Nanobody binder for a Steinernema autophagy-related protein

The target is an autophagy-related protein from Steinernema, and the binder is a nanobody; residues are numbered sequentially along each chain.

Target sequence: MLGPYPKRAMYKKSFQESRNFADRRVQFQRVQQSNPDKVPVIIERYAGETALPEMDSCQFLVHADTTLSQLIYLVRVRLQLTPSQALMLYVNNAMVSSSTTIRRVQRDFANEDGFVYITYASQSAFG

Starting binder sequence: QVQLQESGGGLVQAGGSLRLSCAASGRTYGLLSMGWFRQAPGKEREFVTAIDIISYDTNYADSVKGRFTISRDNAKNTAYLQMNSLKPEDTAVYYCAGSNRESFSSLSEADYWGQGTQVTVSS

Every structure here, and every gain, loss or tie, is a computational estimate rather than a measurement.

Trial 1 makes the mutation I53L in CDR2 of the binder. Once I53L is made, the predicted interaction with the target is strengthened, so Leu53 goes into the current lead. Ile53 only grazes the target's Thr66 and Gln70, and Leu53 touches the same two residues just as lightly. The side chains are equal in size and equally greasy, differing only in where they branch. The contacts therefore don't explain the gain.

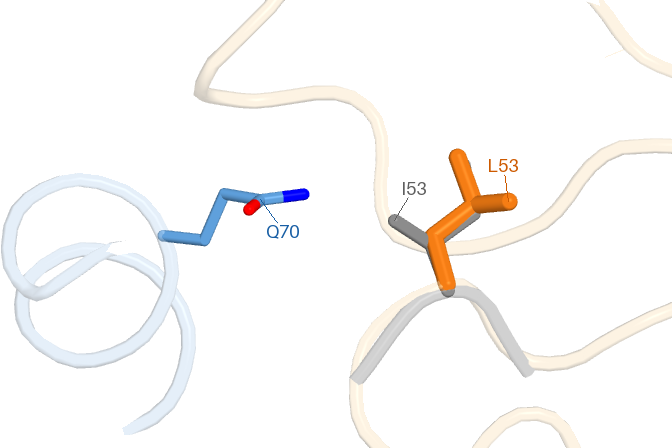
Close-up of I53L, with the old side chain in gray, the new one in orange and the target's Gln70 in blue. Throughout, dashed lines are the polar contacts of just the one model drawn; only those that persist from model to model count as bonds in the text.

Trial 2 makes Y29G in CDR1. The change seems to hurt, and the predicted loss is large; the current lead keeps Tyr29. In the lead, Tyr29 lies lightly against the target's Ser69, Gln70 and Tyr73. Glycine has no side chain to offer them, and the model no longer places the binder with confidence. A likely reason is that the loop loses both a contact surface and some stiffness, since glycine is the most flexible residue.

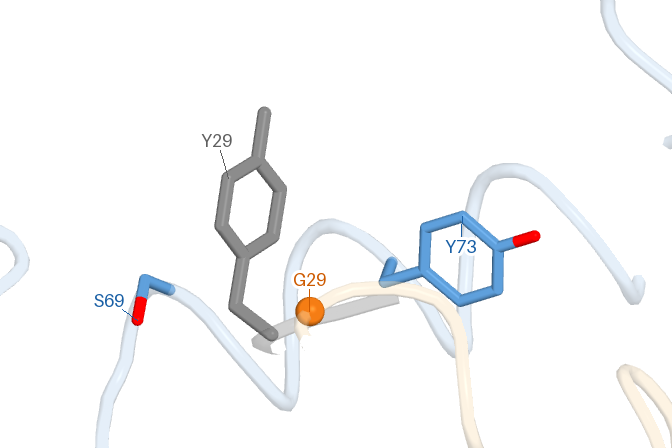
Close-up of Y29G, with the target's Ser69 and Tyr73.

Trial 3 makes D52N in CDR2. When D52N is modeled, the complex with the target is stabilized, and Asn52 joins the current lead. Neither Asp52 nor Asn52 has a steady contact with the target. The mutation removes a negative charge while keeping nearly the same shape, so any effect is probably indirect. The one contact gained is elsewhere: the binder's Glu102, in CDR3, now packs against the target's Arg78 as well as forming a salt bridge with it. How the two sites are linked is not clear.

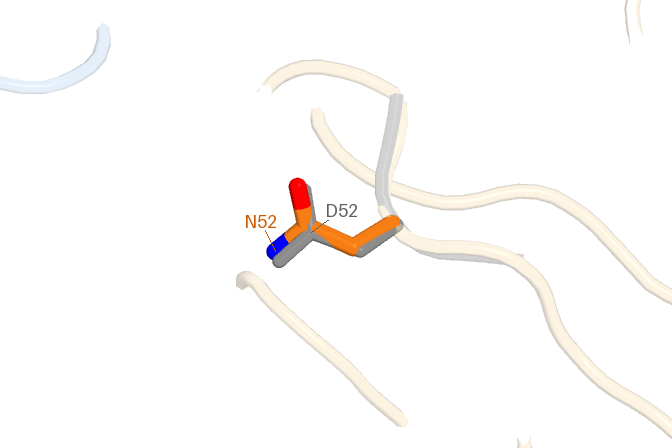
Close-up of D52N, where no target residue is close enough to be drawn.

Trial 4 returns to position 53 with L53P. Against the target, the L53P variant is predicted to perform far worse than the current lead, which keeps Leu53. Leu53 makes only light contact with Thr66 and Gln70, so the lost side chain alone seems too little to account for the collapse of the predicted pose. Proline restricts the backbone, and the next two binder residues, Ile54 and Ser55, both use their backbones to hydrogen-bond the target. Disturbing that stretch is the likelier cause.

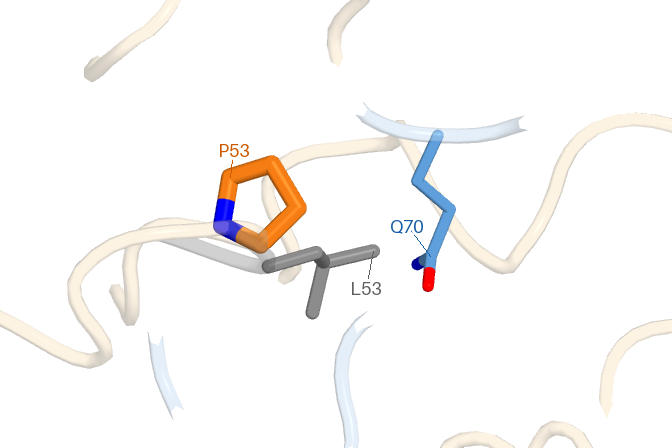
Close-up of L53P, laid onto the earlier design's pose, with the target's Gln70.

Trial 5 combines G30Y + S55L + Y56S + E102I, spanning all three CDRs. Once the four are made, the interaction with the target is, by prediction, badly undermined, and the current lead stands. In the lead, Gly30 brushes Tyr73, the backbone of Ser55 hydrogen-bonds Lys38, Tyr56 packs on His63, and Glu102 pairs with Arg78 while resting on Leu74. None of these contacts is confidently placed in the variant. Isoleucine cannot form a salt bridge with Arg78, which probably contributes, but the trial cannot divide the blame.

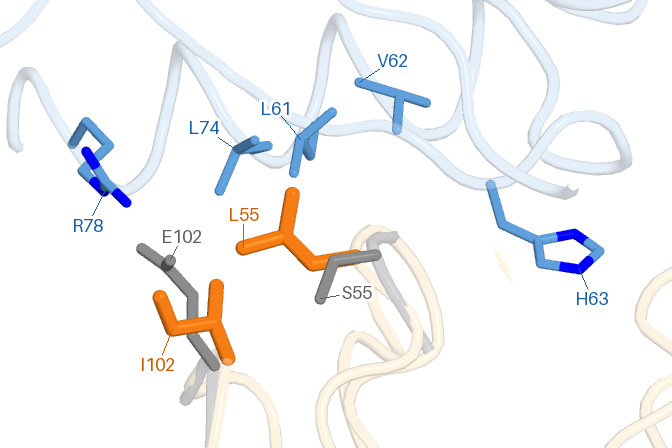
Close-up of S55L and E102I, laid onto the earlier design's pose, with the target's Leu61, Val62, His63, Leu74 and Arg78.

Trial 6 combines I54L + S55G + Y56R in CDR2 with L107P in CDR3. The change seems to hurt, again by a wide predicted margin, and nothing is carried forward. Ile54 is a busy residue in the lead: its side chain packs among Val62, Thr66, Gln70 and Leu74, while its backbone hydrogen-bonds His63 and Thr66. Leu107 has no steady target contact. The variant has no reliable pose. Replacing aromatic Tyr56 with a charged arginine beside His63 may be part of the problem, though no single mutation can be singled out.

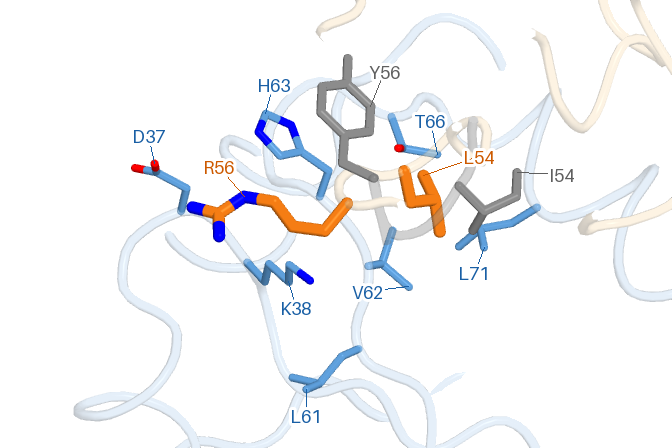
Close-up of I54L and Y56R, laid onto the earlier design's pose, with the target's Asp37, Lys38, Leu61, Val62, His63, Thr66 and Leu71.

Trial 7 combines G30S + I54L + S55G + Y56G. When the four are modeled, the complex with the target is strongly destabilized, and the current lead is unchanged. The contacts at stake are Gly30 near Tyr73, Ile54 in its pocket, the Ser55 backbone bond to Lys38 and Tyr56 on His63; none is confidently recovered. Two new glycines side by side probably loosen CDR2, and one of them also removes the aromatic ring facing His63. The individual shares remain unknown.

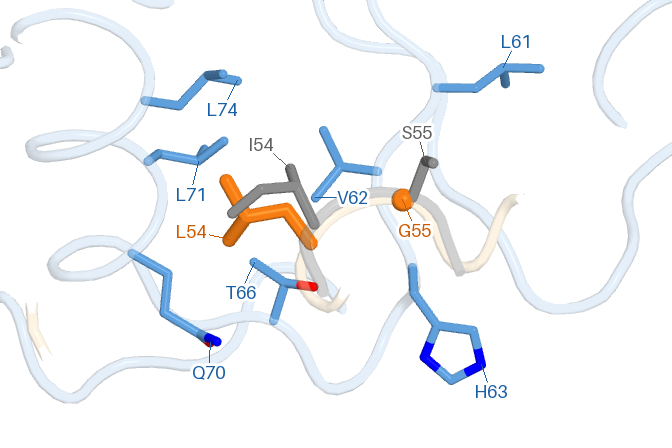
Close-up of I54L and S55G, laid onto the earlier design's pose, with the target's Leu61, Val62, His63, Thr66, Gln70, Leu71 and Leu74.

Trial 8 makes G30I alone, in CDR1. Against the target, the G30I variant is predicted to perform on par with the current lead, so Gly30 stays for now. Glycine only brushes Tyr73, whereas Ile30 packs firmly on its ring. At the same time the neighboring Tyr29 gives up its own packing on Tyr73. One greasy contact seems to replace another, which would fit the tie.

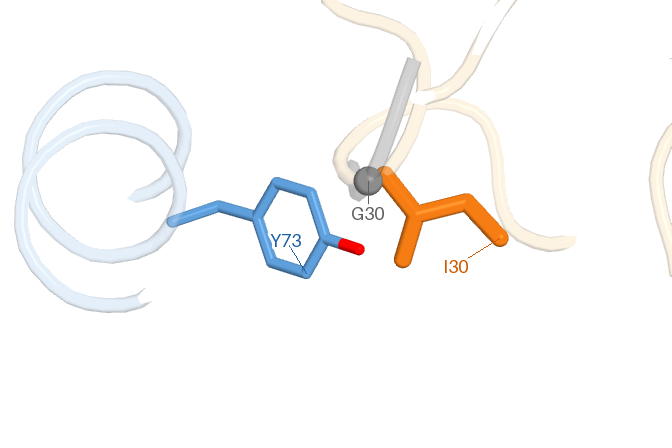
Close-up of G30I, with the target's Tyr73.

Trial 9 makes L32M, also in CDR1. Once L32M is made, the predicted interaction with the target is severely undermined, and Leu32 remains in the lead. Leu32 packs on Tyr73, Leu74 and Val77 of the target. Met32 keeps the first two but loses Val77. Elsewhere, Ile54 loses its packing on Leu74 and Glu102 its packing on Arg78. Methionine is also greasy, but longer and more flexible, so it probably fills this spot less snugly.

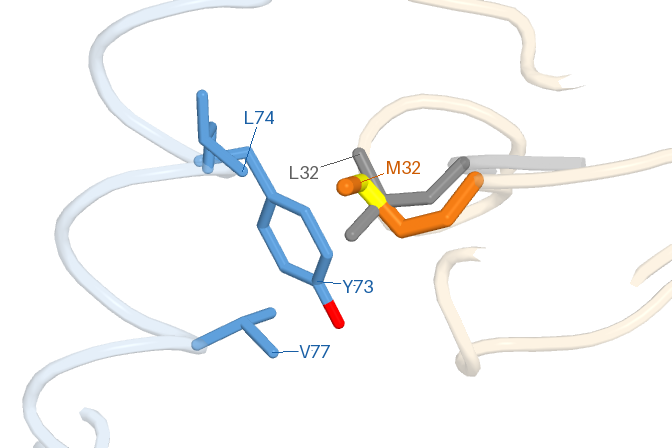
Close-up of L32M, with the target's Tyr73, Leu74 and Val77.

Trial 10 makes S105N in CDR3. The S105N change seems to do nothing in the prediction, and the current lead keeps Ser105. Neither residue has a steady contact with the target. One small polar side chain gives way to a somewhat larger one, apparently away from the interface, which is consistent with the tie.

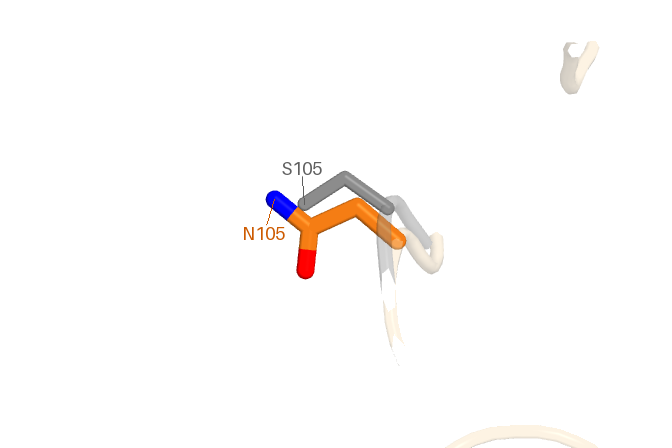
Close-up of S105N, where no target residue is close enough to be drawn.

Trial 11 makes A110V, further along CDR3. When A110V is modeled, the complex with the target is unaffected, and Ala110 stays. Neither alanine nor valine reaches the target steadily. The added bulk is small and greasy, and it seems to be tolerated where it sits.

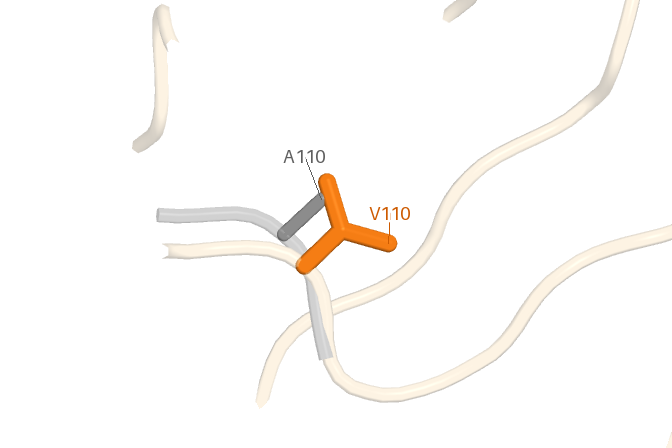
Close-up of A110V, where no target residue is close enough to be drawn.

Trial 12 combines Y29L + G30I in CDR1 with N100K + A110V in CDR3. Against the target, this variant is predicted to perform better than the current lead, and all four mutations are carried forward. Tyr29 packs on Tyr73 in the old lead; Leu29 packs on Ser69 and Gln70 instead, leaving Tyr73 to Ile30. Asn100 lightly touches Tyr73 and Val77, while Lys100 has no steady contact. G30I and A110V each made no difference alone, so the gain probably needs Y29L, N100K or the combination. A tidier sharing of the surface by Leu29 and Ile30 is one plausible reason.

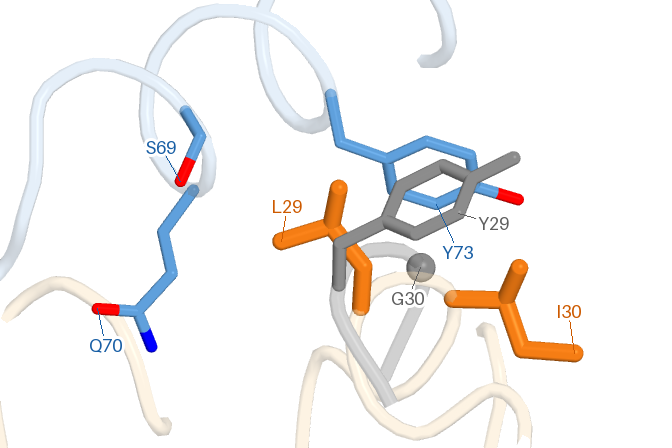
Close-up of Y29L and G30I, with the target's Ser69, Gln70 and Tyr73.

Trial 13 combines I30V + I54V + S55D + Y56V. Once these are made, the interaction with the target is, by prediction, heavily undermined, and the lead from trial 12 stands. The contacts of Ile30 with Tyr73, of Ile54 and Ser55 with their partners, and of Tyr56 with His63 all lose a dependable pose. Valine is greasy but smaller than isoleucine and has no aromatic ring, so thinner packing is a reasonable suspicion. The role of S55D can't be separated.

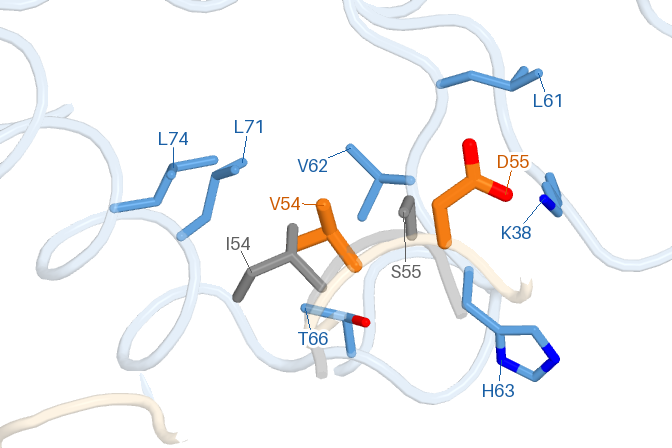
Close-up of I54V and S55D, laid onto the earlier design's pose, with the target's Lys38, Leu61, Val62, His63, Thr66, Leu71 and Leu74.

Trial 14 combines I30F + L32W + I54Q + S55E. The change seems to hurt, with a large predicted loss, and the current lead is kept. Ile30, Leu32 and Ile54 supply much of the greasy contact with the target, and the variant holds none of it in a confident pose. Tryptophan is much bulkier than Leu32, and glutamine puts a polar group where Ile54 packs. Either could be harmful, but they were not tried separately.

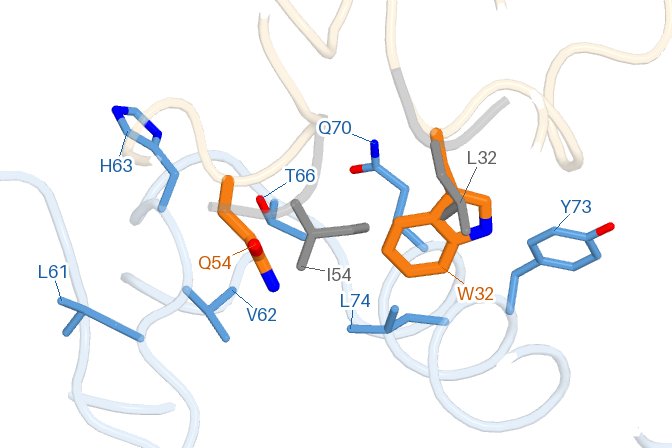
Close-up of I54Q and L32W, laid onto the earlier design's pose, with the target's Leu61, Val62, His63, Thr66, Gln70, Tyr73 and Leu74.

Trial 15 combines L29S + I30W + I54T + S55D. When these are modeled, the complex with the target is strongly destabilized, and the current lead does not change. Leu29 on Ser69 and Gln70, Ile30 on Tyr73 and Ile54 in its pocket all lose their confident placement. Serine and threonine are smaller and more polar than the residues they replace, which probably weakens the packing, though the four effects remain tangled.

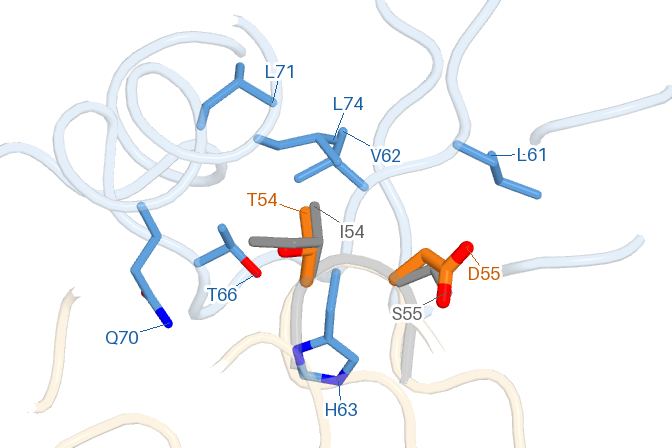
Close-up of I54T and S55D, laid onto the earlier design's pose, with the target's Leu61, Val62, His63, Thr66, Gln70, Leu71 and Leu74.

The best design is therefore the one from trial 12. It carries Y29L + G30I + D52N + I53L + N100K + A110V and is predicted to be far better than the start, with a confidently modeled interface.

Final binder sequence: QVQLQESGGGLVQAGGSLRLSCAASGRTLILLSMGWFRQAPGKEREFVTAINLISYDTNYADSVKGRFTISRDNAKNTAYLQMNSLKPEDTAVYYCAGSKRESFSSLSEVDYWGQGTQVTVSS

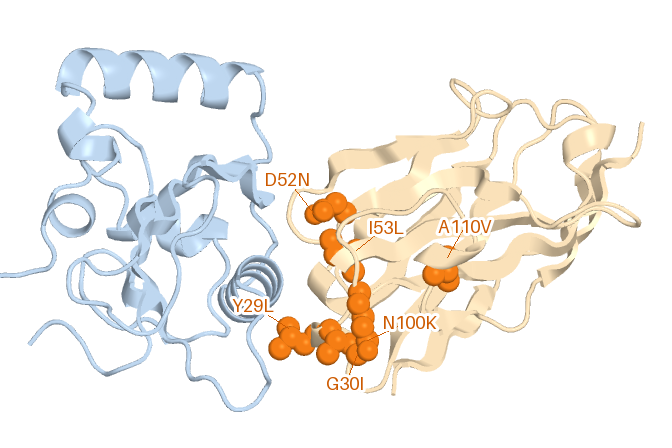
The whole final complex, with the target in pale blue, the binder in pale orange and the side chains that differ from the start as orange spheres.

The predictions favor a binder that lays a greasy surface on the target's helix and anchors its edges with polar bonds and charge pairs. Position 32 has the clearest lesson: leucine suits Tyr73, Leu74 and Val77, and even methionine is costly there. Position 29 needs a real side chain, since glycine alone fails; leucine works within the trial 12 set. Isoleucine at 30 is accepted.

In CDR2, Ile54 fills the space among Val62, Thr66, Gln70 and Leu74, and Tyr56 covers His63. Every variant changing 54, 55 or 56 fails, but always in combination, so keeping all three is prudent rather than proven. Leucine is favored at 53 and proline should be avoided, probably because the backbone there matters. Asparagine is favored at 52 for reasons the contacts don't show.

At the edges, acidic side chains suit the basic ones on the target: Asp57 pairs with Lys38 and Glu102 with Arg78. Asn74, in the framework, hydrogen-bonds Gln70 and the backbone of Asp65. Asp57 and Asn74 were never varied, and Glu102 only within a failed group, so their value is inferred from contacts. Positions 105 and 110 tolerate the changes tried and look like poor places to seek large gains.